# Mutating a minibinder against an archaeal retropepsin domain

The target is a retropepsins domain-containing protein from an uncultured archaeon.

Target sequence: MNPEIYYDYVDSDPVVPVRIIASSISNKYLAFLDTGSDGIAIPRELWEKLELSQNYPVRIQSVTGLSWSYIDTIMIEIFGDKHEVPAVMSDDPEILIGMEILKKYIVCFDGIKKRVAVRKS

Starting binder: GDPVEVRVVKKDGKYYLLVEENGKKTPVEVPADYVPDDLKDKVEDEGFEDVPPPPYTPFRFRGIIVAVPER

Modelled complex:
Amino acid sequence: MNPEIYYDYVDSDPVVPVRIIASSISNKYLAFLDTGSDGIAIPRELWEKLELSQNYPVRIQSVTGLSWSYIDTIMIEIFGDKHEVPAVMSDDPEILIGMEILKKYIVCFDGIKKRVAVRKS
Amino acid sequence: GDPVEVRVVKKDGKYYLLVEENGKKTPVEVPADYVPDDLKDKVEDEGFEDVPPPPYTPFRFRGIIVAVPER
């Protein structure tokens, strides 16, 4: 039986710790659990700070026009597990953790207790 | 390498990411609900031929859609 991990909401949001493992630097950050997103989104400032790859630049259409981004496969640690996942640089100030990660867990968003409960099957 | 351009387009009532990489344009069909409603009004019709299964997976985020290459 896998243990259940609990995370209290931060300012009413389901925000949890994630470790982003870049080259020789590995830091912990807070990330938003977003069932409306598919992959991992990394803010531009953090992408630059961690020197994540710029080998796959993309121009992405949005309602305000075209903007530059990057796509990289990165290593993260979240919920006690390491994951190698596609990440996209974004202009959103939050790190987003989407369904490519969340689909591997049973995740309960408890708005009454203001916490997230996470376990594997 | 050269930057990849990703635009949202429509054809025959369906939405696509039109991925331009190395001079080649590849359509990747996306569900209509992936496209933000305020972007739908700006999506233009585009002419292209169907291609074999494209080497990209569409990923949705807040207000953007990207084409992640399959490797």

Every structure and binding outcome here comes from computation rather than experiment.

## 1. Val8→Gln + Arg60→Thr

The binder's Val8 made a backbone hydrogen bond to target Gln61, and its Arg60 hydrogen-bonded to target Gly36 and Asp38. Swapping in this pair was predicted to give a far weaker binder than the starting design, which remained the template. No reliable pose emerged, so neither mutation could be singled out.

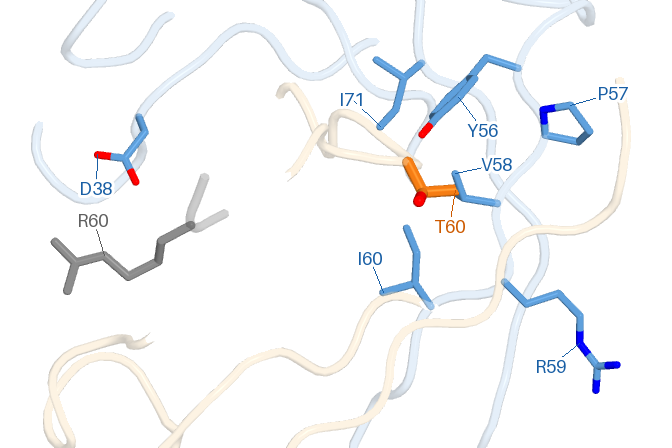
Arg60→Thr overlaid on the template's pose, with the old side chain gray, the new one orange, and target residues including Asp38, Arg59 and Ile60 blue. Dashes in these pictures mark polar contacts in a single prediction; a bond that most other predictions lack is treated as absent in the text.

## 2. Gly1→Ile + Arg62→Tyr

Binder Gly1 only grazed target Pro57, while Arg62 formed salt bridges with target Asp34, Asp92 and Glu94 and lay against Leu96. The computed effect on binding was strongly unfavorable, and the complex could not be placed with confidence. Losing a positive charge among three carboxylates seemed the likelier cause.

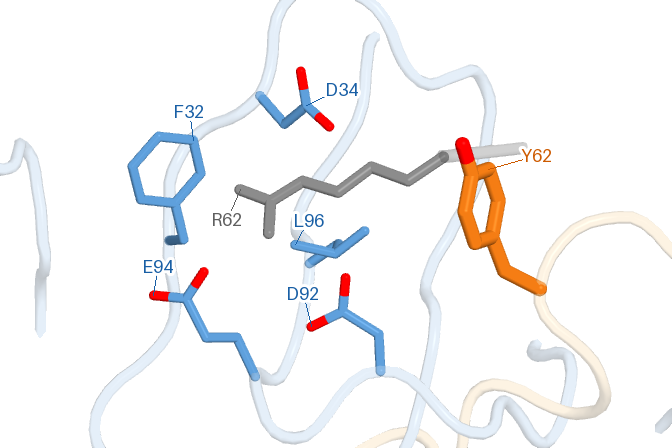
Arg62→Tyr overlaid on the template's pose, with target Asp34, Asp92, Glu94 and Leu96.

## 3. Val6→Met + Arg62→Tyr

Binder Val6 paired its backbone with target Arg59 and Gln61, strand to strand, and Arg62 held the acidic cluster. In the model, these mutations left the binder holding the target far less tightly, with no dependable pose. The tyrosine shared with mutant 2 was the suspect, which left Met6 hard to judge.

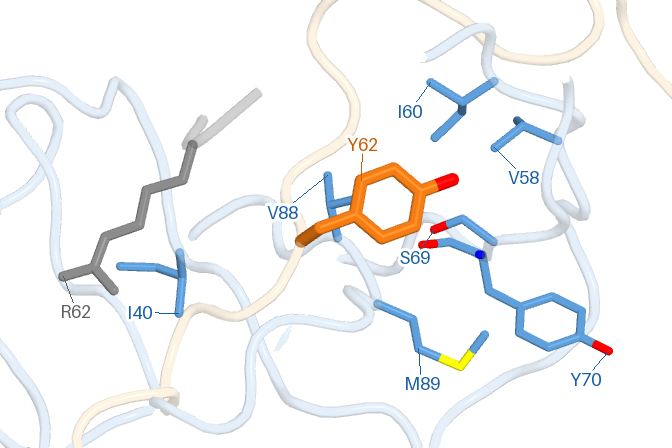
Arg62→Tyr superimposed on the template's pose, with target residues including Ile40, Val58, Ile60 and Val88.

## 4. Val8→Gln + Pro54→Gly

Binder Val8 had just its backbone bond to target Gln61, and Pro54 sat in a loop with no lasting target contact. For predicted binding, this mutant was superior to the template and replaced it.

Gln8 paired backbone to backbone with target Gln61 and rested on Ser62, while Gly54 stayed clear of the interface. Binder Arg7 and Val43 picked up target Gln61 and Val63, respectively, although some other contacts went, including binder Lys42's hydrogen bond to Val63. Better strand pairing may explain the gain, but the glycine could have contributed.

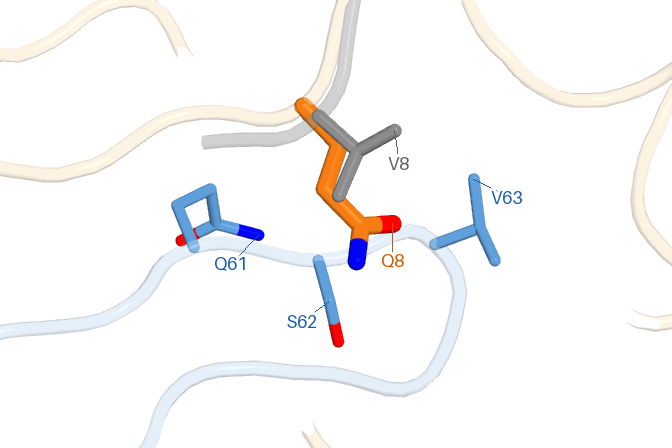
Val8→Gln beside target Gln61, Ser62 and Val63.

## 5. Phe59→Met + Arg62→Tyr

Binder Phe59 lay against target Asp38, Gly39, Pro86 and Glu100, and Arg62 supplied the three salt bridges. Introducing both mutations gave a much weaker predicted binder with no trustworthy pose. The missing charge could again have been enough, masking any effect of Met59.

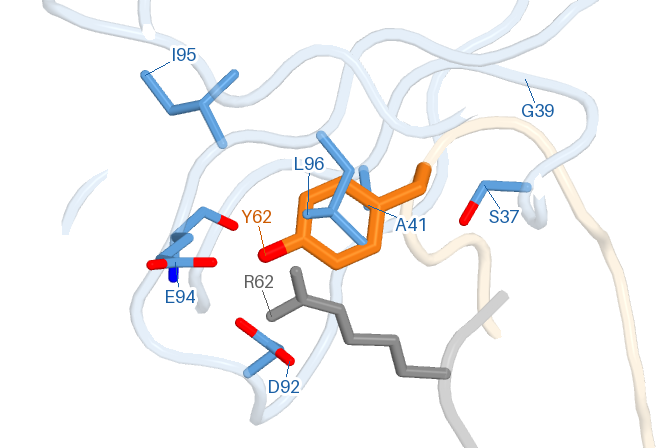
Arg62→Tyr laid onto the template's pose, with target residues including Asp92, Glu94 and Leu96.

## 6. Gly1→Ile + Arg62→Tyr

This pair returned on the Gln8 + Gly54 template, where binder Gly1 still brushed target Pro57 and Arg62 still bridged the acidic cluster. The modelled effect was highly unfavorable for binding, and the pose was uncertain. The improved template apparently could not compensate.

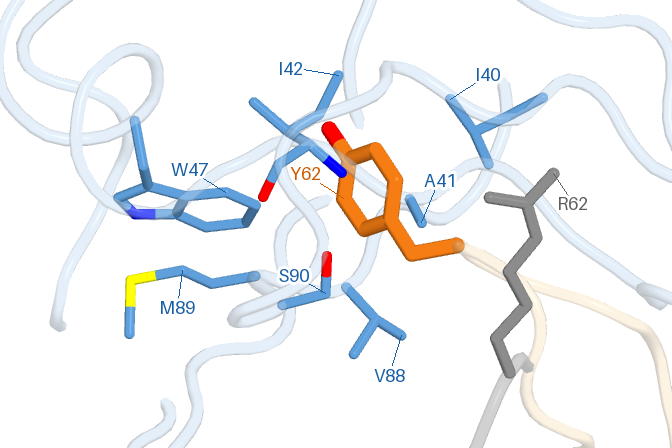
Arg62→Tyr overlaid on the template's pose, with target residues including Ile40, Ala41, Val88 and Met89.

## 7. Arg7→Gln + Lys42→Val

Binder Arg7 leaned on target Gln61, and Lys42, in the binder's helix, on target Val63. The pair was expected to leave binding far looser, and no convincing complex was found. Both mutations shortened a side chain and removed a positive charge, but such modest contacts did not explain so large a drop.

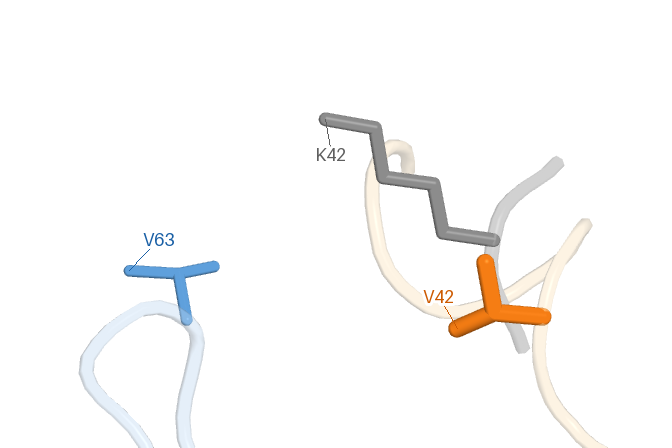
Lys42→Val next to target Val63.

## 8. Gln8→Val + Arg62→Asn

Binder Gln8 engaged target Gln61 and Ser62, while Arg62 reached Asp34, Asp92, Glu94 and Leu96. In computed binding, the mutant was far inferior to the template.

This time there was a pose to inspect. Asn62 managed only a hydrogen bond to target Asp92, and Val8 lost Ser62 and the backbone-to-backbone pairing. A new salt bridge from binder Arg60 to target Asp38 did not make up the difference. Asparagine, neutral like tyrosine, presumably could not satisfy the acidic cluster, though the valine may also have cost something.

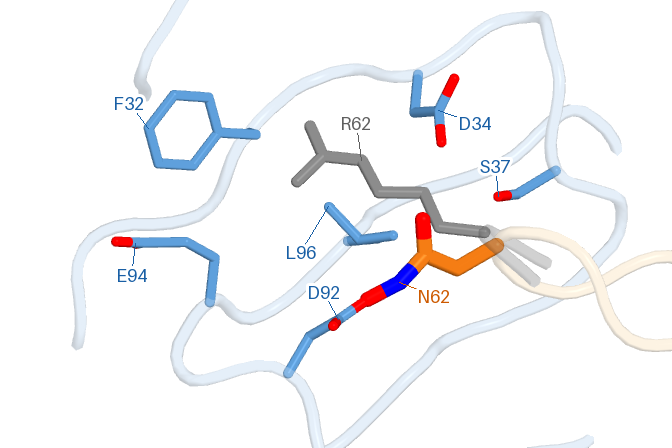
Arg62→Asn among target Asp34, Asp92, Glu94 and Leu96.

## 9. Val4→Asn

Binder Val4 sat against target Tyr56 and made backbone hydrogen bonds with Pro57 and Arg59. Swapping in asparagine produced a far weaker predicted binder that lacked a reliable pose. Asparagine is polar and a poorer strand former than valine, so it may have undermined both the packing and the pairing.

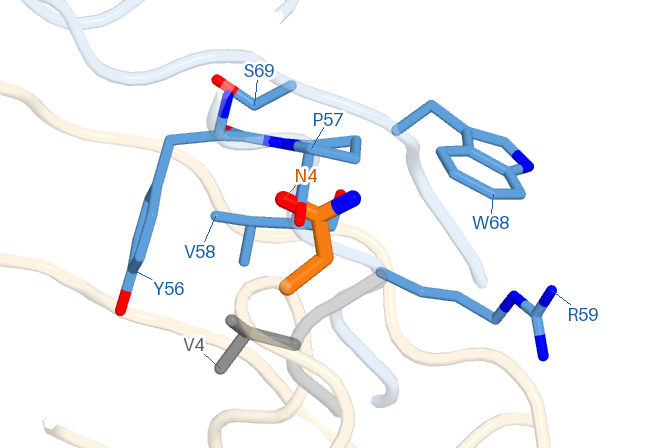
Val4→Asn overlaid on the template's pose, near target Tyr56, Pro57, Val58 and Arg59.

## 10. Phe59→Met + Val66→Met

Binder Phe59 covered target Asp38, Gly39, Pro86 and Glu100, and Val66 touched target Ile60 and Val88. The predicted effect was favorable for binding, and both methionines joined the template.

Met59 kept only target Asp38, whereas Met66 added Val58 and Ile71 to the valine's partners. A longer, flexible side chain plausibly covered this hydrophobic patch more fully, but neither mutation was tested alone.

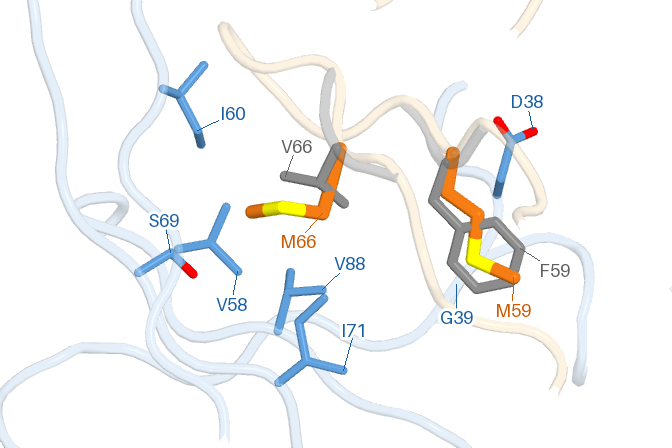
Val66→Met and Phe59→Met with target residues including Asp38, Val58, Ile60, Ile71 and Val88.

## 11. Arg62→Tyr

Here the only change was at binder Arg62, the partner of target Asp34, Asp92, Glu94 and Leu96. By the prediction, tyrosine left the binder attached far less tightly, with no credible pose. This mutation was therefore damaging by itself, probably because a neutral ring cannot replace a guanidinium group among clustered negative charges.

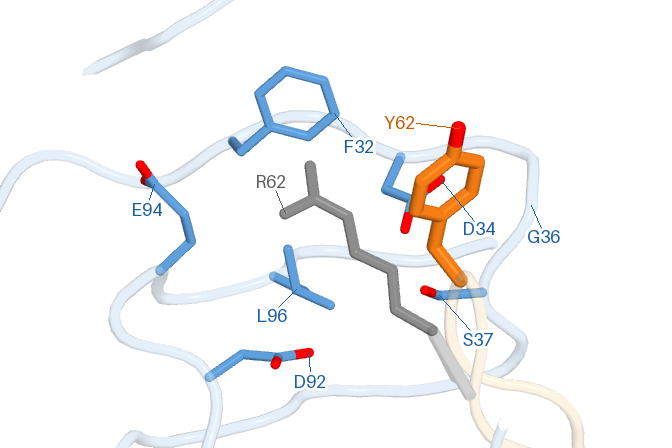
Arg62→Tyr with target Phe32, Asp34, Asp92, Glu94 and Leu96.

## 12. Val4→Ile + Phe61→Trp

In this template, binder Val4 touched target Tyr56 and Val58 alongside its backbone pairing, and Phe61 nestled against target Gly39, Ile40, Ala41 and Val88. The two larger side chains put predicted binding well below the template's, by a wide margin.

Trp61 kept the ring's contacts and added hydrogen bonds to the backbone of target Gly39 and Ile40. Ile4 stayed paired but lost target Tyr56, as did binder Glu21, and binder Met66 lost target Val88. The extra bulk may have shifted the interface, though which mutation was responsible remained unclear.

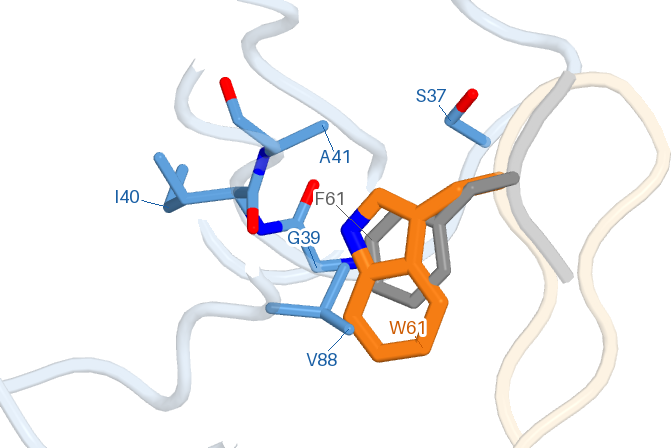
Phe61→Trp against target Gly39, Ile40, Ala41 and Val88.

## 13. Arg60→Thr

Binder Arg60 bonded through its side chain to the backbone of target Gly36, and through its own backbone to target Asp38. Putting threonine there gave a much weaker computed binder and no settled pose. Threonine is likely too short to reach Gly36, and this mutation could by itself account for mutant 1.

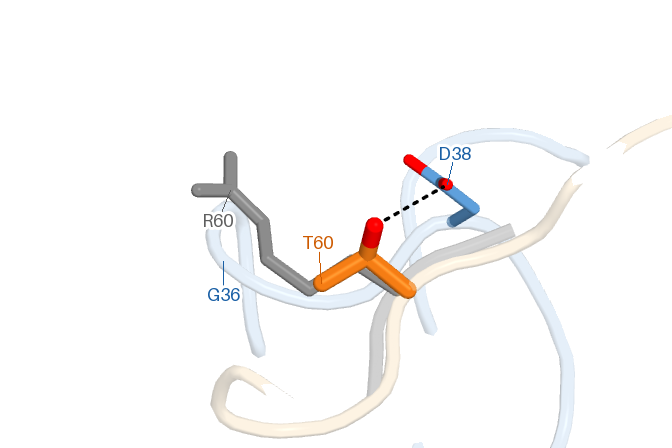
Arg60→Thr beside target Gly36 and Asp38.

## 14. Gln8→Val

Binder Gln8 paired with target Gln61 and rested on Ser62. Restoring the original valine was predicted to be unfavorable for binding, so glutamine stayed.

Val8 kept a backbone bond to target Gln61 but lost Ser62, and the surrounding contacts largely reverted to the starting arrangement. Since Gly54 was still present, this showed that Gln8 helped in its own right, perhaps by seating the end of the strand better.

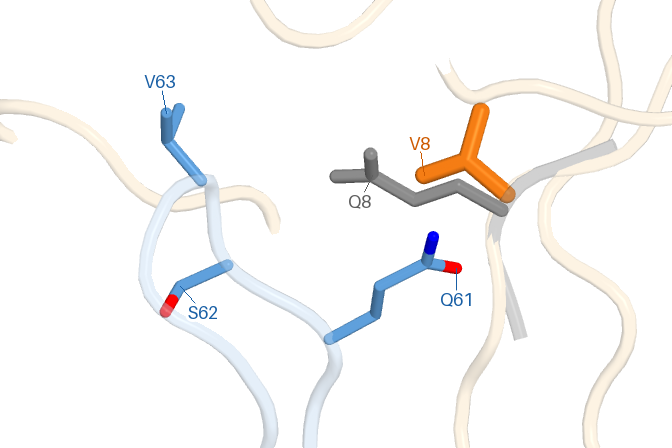
Gln8→Val with target Gln61, Ser62 and Val63.

## 15. Val6→Met

Binder Val6 now lay against target Val58 and Ile60 while pairing with Arg59 and Gln61. Methionine left the binder gripping the target more tightly in the model, and this mutant became the template.

Met6 had the same partners as the valine. Nearby, binder Pro3 gained target Val58 and Arg59, and binder Met66 traded target Val58 and Ile71 for Ser69. The contacts offered no clear explanation, though methionine may have filled the hydrophobic space more snugly. The result also pointed to Tyr62 as the problem in mutant 3.

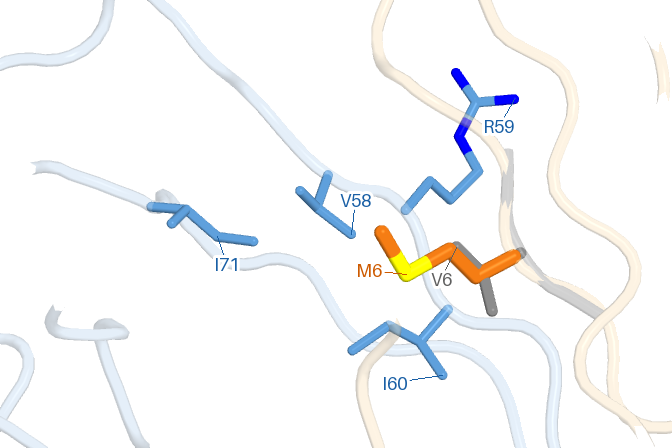
Val6→Met near target Val58, Arg59, Ile60 and Ile71.

## 16. Arg7→Lys + Ala67→Gln

Binder Arg7 rested on target Gln61, and Ala67 only skimmed target Ile71. For modelled binding, the mutant was far inferior to the template, and its pose was unreliable. Lysine preserved the charge, so either arginine's shape mattered or the larger Gln67 was poorly tolerated. The contacts could not distinguish the two.

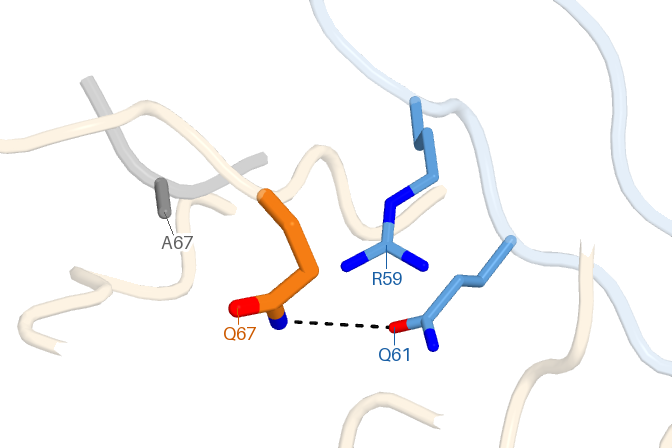
Ala67→Gln shown with target Arg59 and Gln61.

## 17. Lys42→Arg + Arg60→His

Binder Lys42 touched target Val63, and Arg60 held target Gly36 and Asp38. Swapping in both was predicted to weaken binding greatly, leaving no well-defined complex. Histidine, like threonine, lacks arginine's reach and dependable charge, making it the likelier cause, although Arg42 was never tested separately.

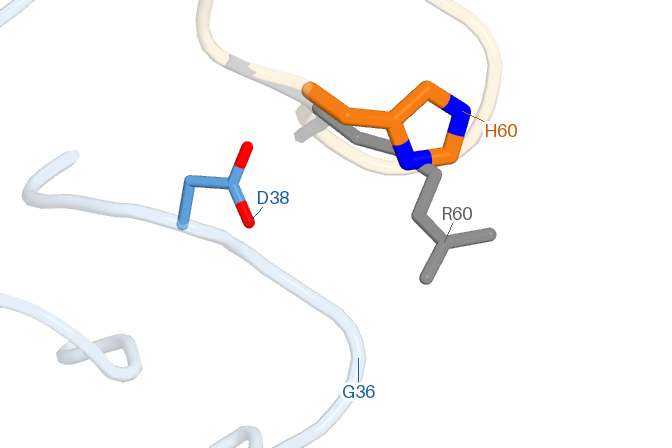
Arg60→His beside target Gly36 and Asp38.

## The best design and what the target wants

Mutant 15 was the best overall, carrying Val6→Met + Val8→Gln + Pro54→Gly + Phe59→Met + Val66→Met. It was predicted to bind far better than the starting design, with a confidently modelled interface.

Final binder: GDPVEMRQVKKDGKYYLLVEENGKKTPVEVPADYVPDDLKDKVEDEGFEDVPPGPYTPMRFRGIIMAVPER

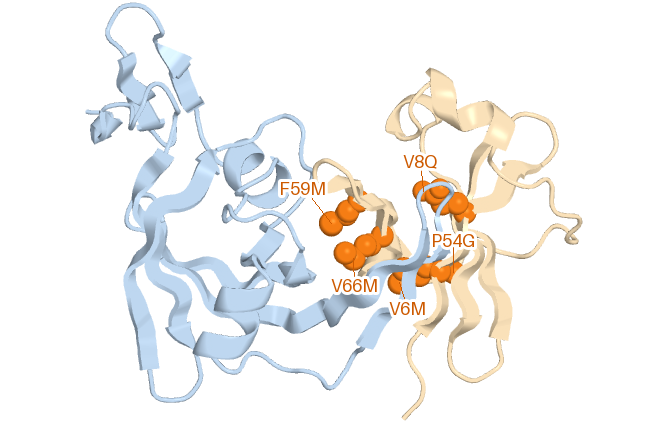
The whole final complex, with the target pale blue, the binder pale orange, and side chains that differ from the start as orange spheres.

The predictions favor arginine at two binder positions: Arg62 facing target Asp34, Asp92 and Glu94, and Arg60 reaching target Gly36 while its backbone holds Asp38. Every mutant that replaced either one fared far worse.

They also favor a binder strand paired along target Pro57 to Gln61, with valine at position 4, methionine at 6 against target Val58 and Ile60, and glutamine at 8 by target Ser62. Binder Phe61 and Met66 supply hydrophobic contact around target Ile40, Ile60 and Val88, though Met66 was only tested together with Met59.

The clearest things to avoid, by these predictions, are neutral replacements for those arginines and asparagine at binder position 4. Added bulk at 4 and 61, and changes at 7, 42 and 67, also look risky, but that evidence came only from double mutants.